Designing a nanobody against the copper chaperone CopZ

The starting design is a nanobody of 118 residues that lies across the strands and neighbouring loops of CopZ, a copper chaperone from Bacteroidota. Every structure and outcome here is a prediction, and none rests on a binding measurement.

Target sequence: MVEVFITDIQNKTQSERILSTIQNENVELKINLDLNETNFSFPCGHTILRVEGDKINSDKILVSVRKQGFKCEILEDKICKPTEKL

Starting nanobody sequence: QVQLQESGGGLVQPGGSLRLSCAASGSVSKYNSMGWYRQVPGKERELVATILSRHLINFADSARGRFTISRGNAKNTVYLQMNNLKPEDTAVYYCWSKDYALYRPGTWGQGTQVTVSS

Modelled complex:
Amino acid sequence: MVEVFITDIQNKTQSERILSTIQNENVELKINLDLNETNFSFPCGHTILRVEGDKINSDKILVSVRKQGFKCEILEDKICKPTEKL
Amino acid sequence: QVQLQESGGGLVQPGGSLRLSCAASGSVSKYNSMGWYRQVPGKERELVATILSRHLINFADSARGRFTISRGNAKNTVYLQMNNLKPEDTAVYYCWSKDYALYRPGTWGQGTQVTVSS
Repeated sequence: MVEVFITDIQNKTQSERILSTIQNENVELKINLDLNETNFSFPCGHTILRVEGDKINSDKILVSVRKQGFKCEILEDKICKPTEKL
Repeated sequence: QVQLQESGGGLVQPGGSLRLSCAASGSVSKYNSMGWYRQVPGKERELVATILSRHLINFADSARGRFTISRGNAKNTVYLQMNNLKPEDTAVYYCWSKDYALYRPGTWGQGTQVTVSS
């Protein structure tokens, strides 16, 4: 079972801290991060959190990431218009 | 594993436009990201734009405002519309695909040459 989340984690230091926290709370899960390569704000720019395991409590993961001060949502189709002015 | 086929490159004058297309063979998951990197000889590949699903888009700053990325309804084709092209946009443009449901590197296309010259 795989669940994919989008986050506003911005750099390697934040990602290492968050990954360590989530991994400690979920010892049976395989967890990876792919850092945002852009300067766009969330959700246009996003860091991917990938979680794999037999049983995944998505709400627990959402709460844990949000408690660290980051935005986190389950991946879904979202409309994103970078740099819209009028 | 998907295979990627690029098309749409070529020679264009400054200020011109090109539309690149990339088709992935087989099916792609809802966690698949597709997009474009480019490479100038002697430099590393750099991100131009990626699209996850149909709407969640990452752009490099160099592409913002001039380039548009979109994805077909079946999600296996990605398009890069390049407007107001400049000589500095001259590069080989590589289609890229990564399925975030899998923990592995992304897949690269063969590349298509874009040349912006008088």

Residues are numbered sequentially along each chain, without an antibody numbering scheme. The nanobody's CDR3 lies against the target's strands, where K98 forms a salt bridge with target D34 and Y100 rests on target D34 and I48. In CDR1, Y31 touches target V4 and L75. CDR2 mostly meets the target's loops, including F40, H46 and the stretch from L75 to P82, while framework residues Y37 and D61 hydrogen-bond to target E37 and N39.

All substitutions are in the nanobody. Each design is built on, and compared with, the best one so far, called the template.

1. What does F59L do in CDR2? The design comes out about level with the template in the prediction. F59 lies against target F40 and P82, whereas the smaller leucine reaches only F40, and nanobody H55 loses touch with target K78. An aromatic ring seems dispensable here when another hydrophobic side chain covers F40. The template stays as it is.

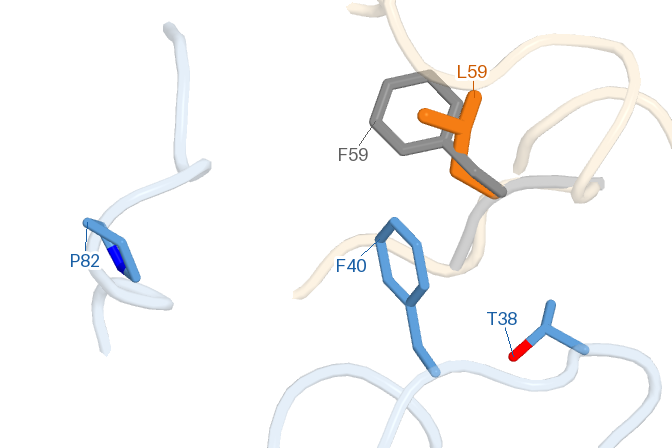
F59L near target T38, F40 and P82, with the old side chain in gray, the new one in orange and target residues in blue. In every panel, a dashed line is a polar contact in that particular model; the description keeps to bonds found in a majority of the models.

2. How does L56Q+Y100W+Y103H fare? It comes out behind in the prediction, and no reliable binding position emerges. In the template, L56 sits against target I6, P43 and H46, Y100 against target D34 and I48, and Y103 against target K30 and N32. A polar glutamine may suit the first, partly hydrophobic patch poorly, but any of the substitutions could be responsible. None is kept.

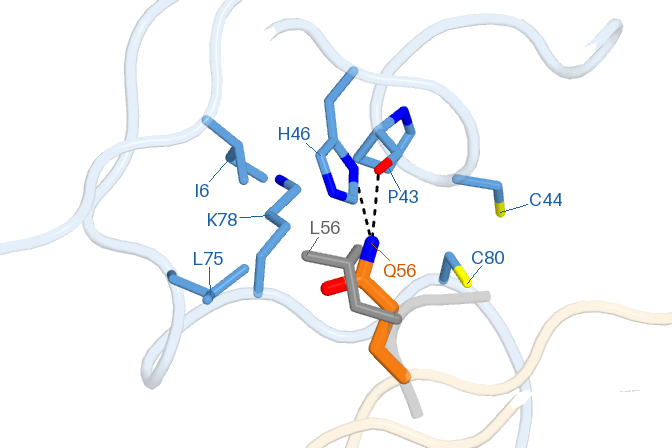
L56Q with target I6, P43, H46 and nearby residues.

3. What follows from S33K+L56I+L102Y? This design comes out ahead in the prediction. In CDR1, S33 has no consistent partner, while the longer lysine reaches target H46 and forms a hydrogen bond. I56 gives up the leucine's contacts with target I6, P43 and H46 for target C80, and position 102 only grazes target R50 with either side chain. Nanobody Y100 also gains a hydrogen bond to target D34, and H55 leaves target K78. The new hydrogen bonds plausibly help, though the credit cannot be divided. All three substitutions enter the template.

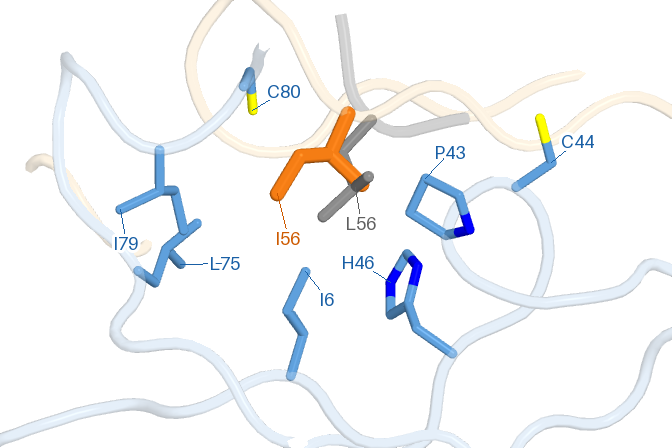
L56I with target I6, P43, H46, C80 and their neighbours.

4. What happens with Y103W in CDR3? The prediction puts it ahead. Tyrosine touches target K30 and N32; tryptophan keeps N32 and exchanges K30 for D34 and R50. Its broad ring probably covers this strand surface better, and aromatic rings often lie favorably against arginine. As the only substitution, it accounts for the gain, and it is carried forward.

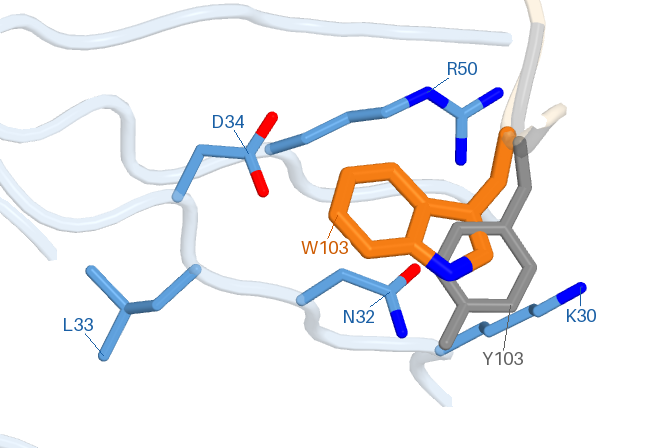
Y103W beside target K30, N32, D34 and R50.

5. Where does Y31W+Y100Q+A101G land? It comes out far behind in the prediction, with no dependable placement on the target. In the template, Y31 covers target V2, V4 and L75. Y100 rests on target I48 and both touches and hydrogen-bonds to D34, and the backbones of Y100 and A101 bond to target R50. A bulkier ring at 31, a missing ring at 100 or a more flexible backbone at 101 could each disturb this arrangement. The design is dropped.

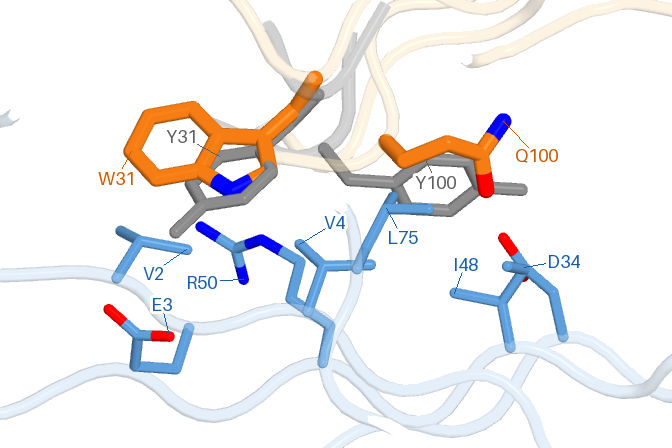
Y100Q and Y31W with target V2, V4, D34, I48, R50 and L75.

6. What is the effect of H55N in CDR2? The predicted standing is essentially unchanged. Asparagine touches target I79 as histidine does, and a backbone-to-backbone hydrogen bond appears with target C80. That extra bond brings no evident advantage, for reasons the contacts do not show. The template keeps H55.

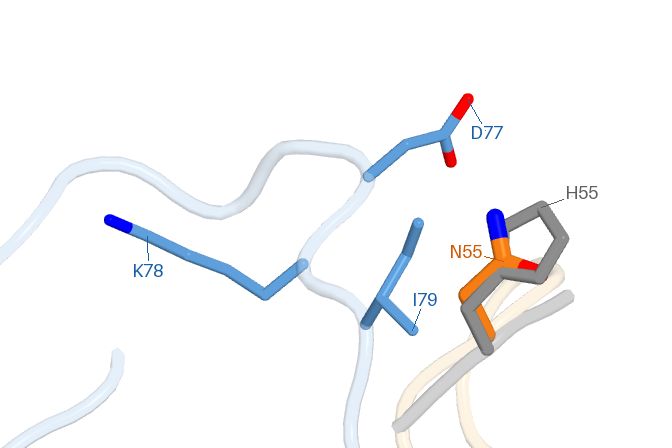
H55N next to target D77, K78 and I79.

7. How does the CDR2 combination L52P+S53Q+R54D compare? It falls far behind in the prediction, and the model cannot settle on a complex. Of the original residues, only L52 has steady partners in the template, target H46 and L75. Proline would shorten that side chain and constrain the backbone, and aspartate would place a negative charge near target E76 and D77. Both explanations are plausible, but neither is isolated. The template stands.

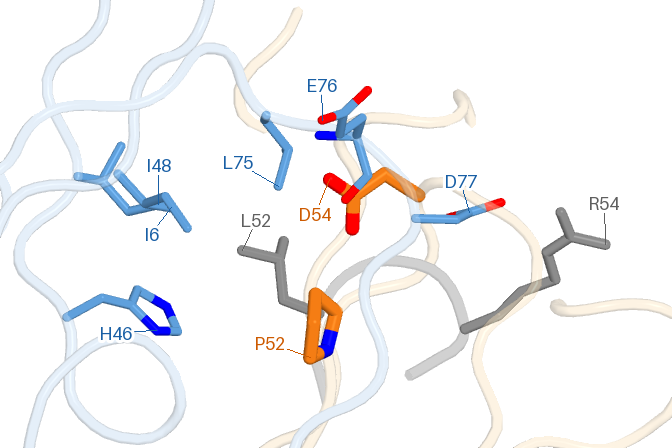
L52P and R54D, overlaid on the earlier design's pose, with target H46, L75, E76 and D77.

8. What does Y100I do on its own? It comes out far behind in the prediction, without a trustworthy binding position. Isoleucine is hydrophobic enough for target I48, but it has neither the flat ring that lies over target D34 and I48 nor a hydroxyl to offer D34. Hydrophobicity alone therefore seems insufficient here, and Y100 stays.

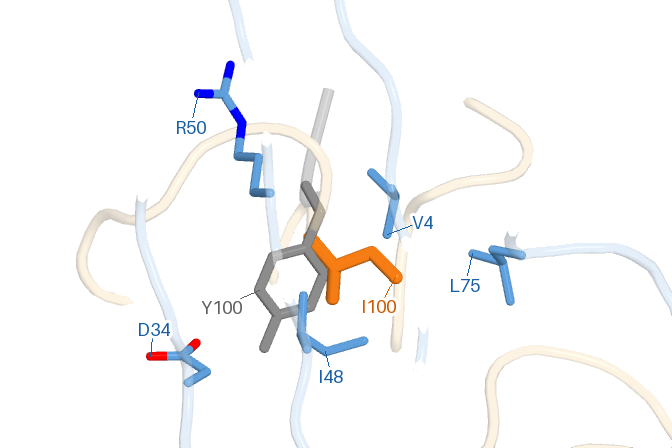
Y100I, overlaid on the earlier design's pose, with target V4, D34, I48 and R50.

9. What about I57F+F59A+Y100R? The prediction leaves it far behind and finds no convincing complex. In the template, I57 only brushes target F40, C44 and C80, while F59 rests on F40, a contact alanine would struggle to reach. Arginine could in principle pair with target D34, but it removes the tyrosine that design 8 showed to matter. That loss may be enough to explain the result, although the other substitutions could contribute. None is adopted.

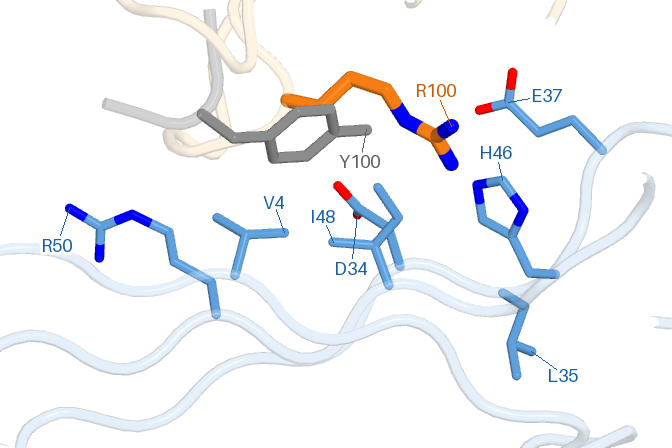
Y100R among target D34, E37, I48, R50 and nearby residues.

10. How does I57P+N58D+W103G turn out? It comes out behind in the prediction. N58 touches target T38 and hydrogen-bonds to the backbone of target C44 and G45, whereas D58 makes only glancing contacts. Glycine at 103 gives up target N32 and D34 and hardly reaches R50, and position 57 remains marginal. Nanobody K33 loses its bond to target H46, though L52 gains target I48. Given design 4, removing the tryptophan is a likely part of the cost. The template is retained.

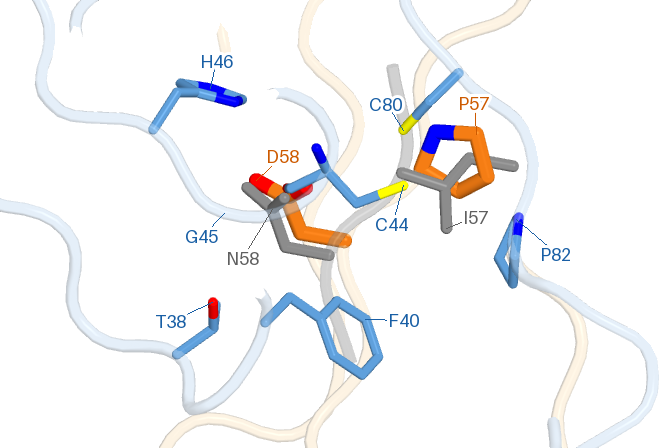
N58D and I57P with target T38, C44, G45, H46 and C80.

11. What comes of L52N+F59L+Y102D? This design lands far behind in the prediction and has no well-defined position on the target. F59L was harmless in design 1, on an earlier template, and Y102 only skims target R50. Suspicion thus falls mainly on placing a polar asparagine where L52 meets target H46 and L75, though the new charge at 102 may also matter. The design is set aside.

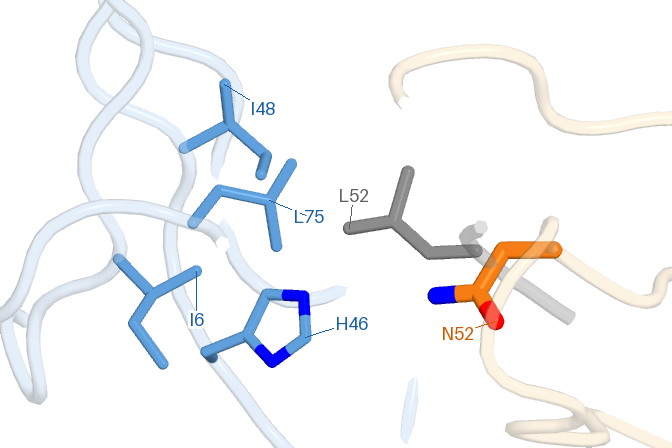
L52N facing target I6, H46, I48 and L75.

12. How does Y31L+H55D perform? It too comes out far behind in the prediction. Of the tyrosine's partners, target V2, V4 and L75, leucine keeps only V4. D55 still touches target I79 but brings a negative charge near target D77, and nanobody K33 loses its bond to target H46. Poorer hydrophobic coverage, charge repulsion or both could be at work. Neither substitution is kept.

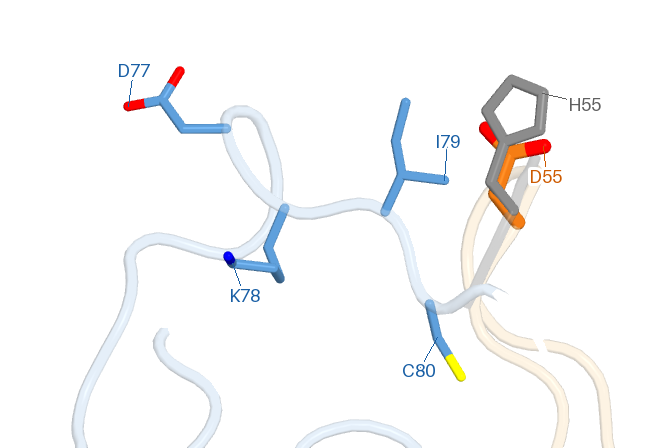
H55D beside target D77, K78, I79 and C80.

13. What happens when Y100W is made alone? The design comes out far behind in the prediction. Tryptophan still rests on target D34 and I48, keeps the backbone bond to target R50 and now packs against that residue too. However, the hydrogen bond from position 100 to D34 disappears, as do nanobody K98's salt bridge with D34, W103's contact with it and K33's bond to target H46. The larger ring appears to unsettle its neighbours. With design 8, this suggests that the site needs tyrosine's particular shape and hydroxyl, so Y100 remains.

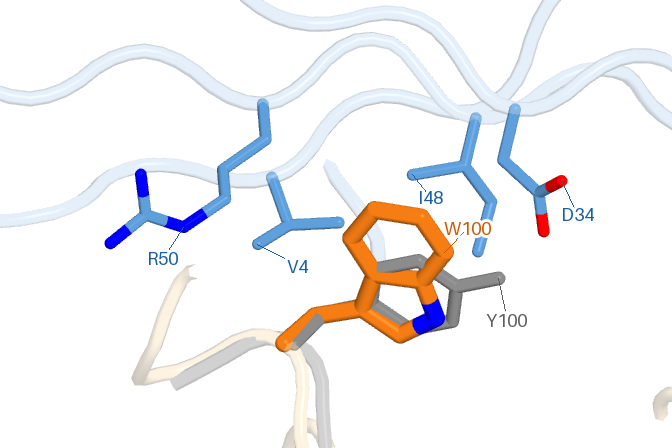
Y100W with target V4, D34, I48 and R50.

14. What does H55F+F59M bring to CDR2? It comes out ahead in the prediction. Phenylalanine keeps the contact with target I79 and offers it a more hydrophobic surface. Flexible methionine reaches both target F40 and P82, where this template's F59 meets only F40. Nanobody N58 gains hydrogen bonds to target N36 and T38, and Y37 now packs against target E37. The loop seems to seat better, though neither substitution can be credited separately. Both join the template.

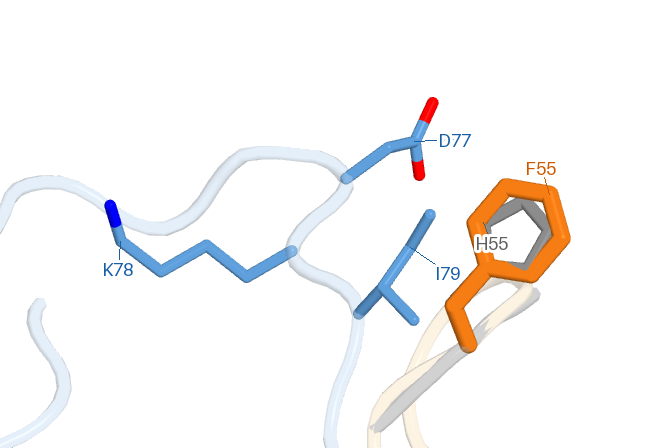
H55F beside target D77, K78 and I79.

15. Where does F55N+I57P+N58D end up? The prediction places it behind. N55 still meets target I79, while position 57 shifts from target P82 to C80. D58 keeps touching target T38 but loses C44 and the asparagine's hydrogen bonds to target N36 and T38. Nanobody K33's bond to target H46 and Y37's packing on target E37 also go. These scattered losses suggest a shifted loop without identifying the cause. The template does not change.

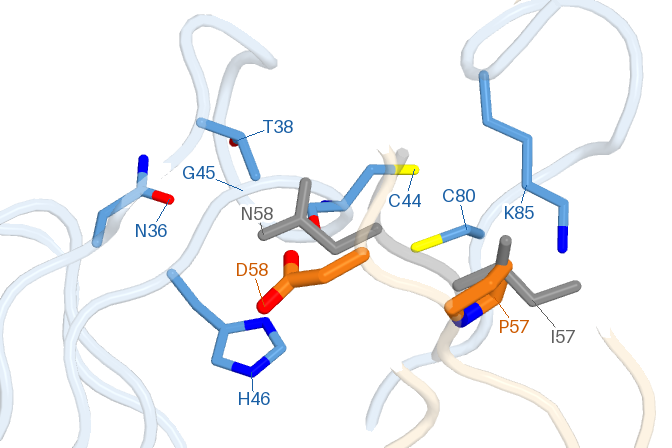
N58D and I57P with target N36, T38, C44 and C80.

16. How does M59Q+Y100H compare? It comes out far behind in the prediction, and no credible complex is found. Glutamine puts a polar group where M59 meets target F40 and P82. Histidine is aromatic but shorter than Y100, which now spans target V4, D34 and I48 and hydrogen-bonds to D34. The result fits the sensitivity already seen at position 100, although M59Q may add to it. Both are discarded.

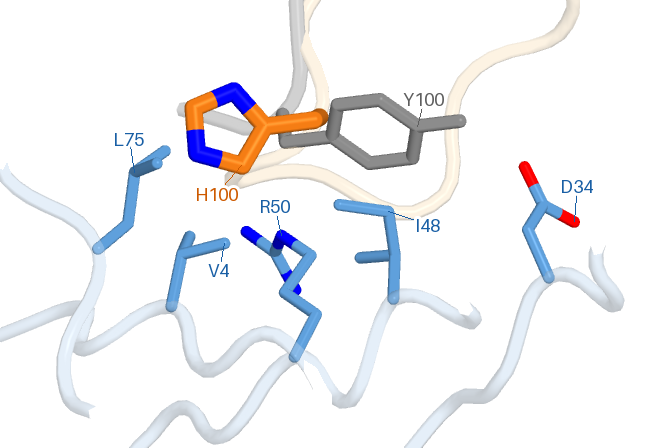
Y100H, overlaid on the earlier design's pose, with target V4, D34, I48 and R50.

17. What does N58D do by itself? It comes out roughly even in the prediction. Aspartate keeps the hydrogen bond to target T38 and the packing on T38 and C44, but loses the bond to target N36. Nanobody K33 gains packing on target H46, while D61 loses its bond to target N39. This suggests that N58D alone does not explain designs 10 and 15. The template keeps N58.

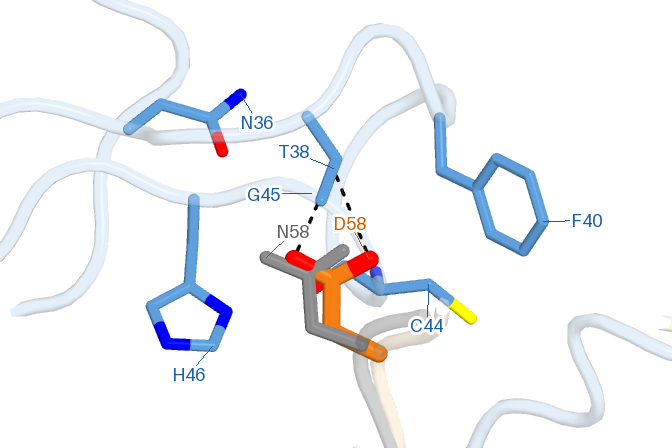
N58D among target N36, T38, F40 and C44.

18. What is the result of K30R+F55N+I57P? The design comes out behind in the prediction. Nanobody position 30 only grazes target L75 with either side chain. N55 loses target I79 and P57 loses target P82, leaving both with faint contacts. Nanobody N58 also loses its bond to target N36 and its contact with C44, and Y37 stops packing on target E37. Every design containing I57P falls behind, so proline may distort CDR2, but it is never tested alone. These substitutions are not kept.

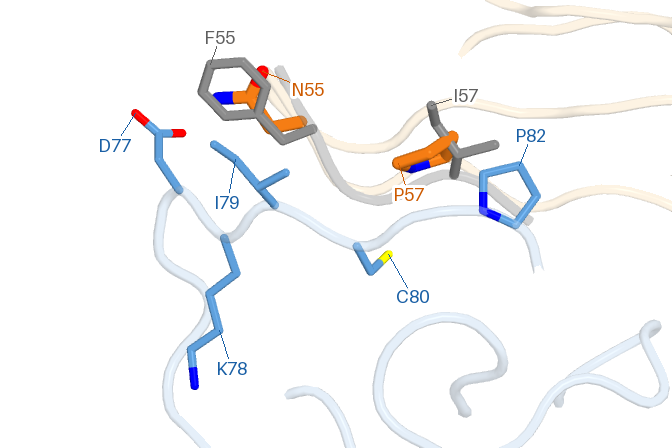
F55N and I57P with target D77, I79, C80 and P82.

The best design overall is design 14, which carries S33K+H55F+L56I+F59M+L102Y+Y103W. It comes out far ahead of the start in the prediction, although its modelled interface is only moderately certain.

Final nanobody sequence: QVQLQESGGGLVQPGGSLRLSCAASGSVSKYNKMGWYRQVPGKERELVATILSRFIINMADSARGRFTISRGNAKNTVYLQMNNLKPEDTAVYYCWSKDYAYWRPGTWGQGTQVTVSS

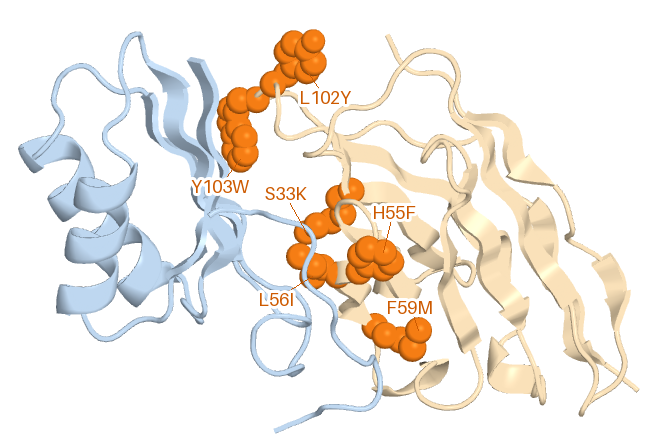
The whole final complex, with the target in pale blue, the nanobody in pale orange and side chains that differ from the start as orange spheres.

Against the strands of CopZ, the predictions favor a particular set of CDR3 side chains. The clearest preferences are tyrosine at 100, covering target V4 and I48 and bonding to D34, and tryptophan at 103, spanning target N32, D34 and R50. Beside them, K98 pairs with target D34, and the backbone at 100 and 101 holds target R50.

Elsewhere the evidence comes mostly from combined substitutions. The predictions favor keeping Y31 over target V2, V4 and L75, keeping L52 against target H46 and L75, and using lysine at 33 to reach H46. Along the target's loops, they favor hydrophobic side chains in CDR2: F55 on target I79, I57 on P82 and M59 on F40 and P82. Position 58 accepts asparagine or aspartate for bonding to target T38, and asparagine at 55 and leucine at 59 are each tolerated on earlier templates.

Above all, the predictions argue against replacing Y100, even with another aromatic residue. More tentatively, they disfavor shrinking Y31 or W103, a polar residue at 52, proline at 52 or 57, and added negative charge near target D77.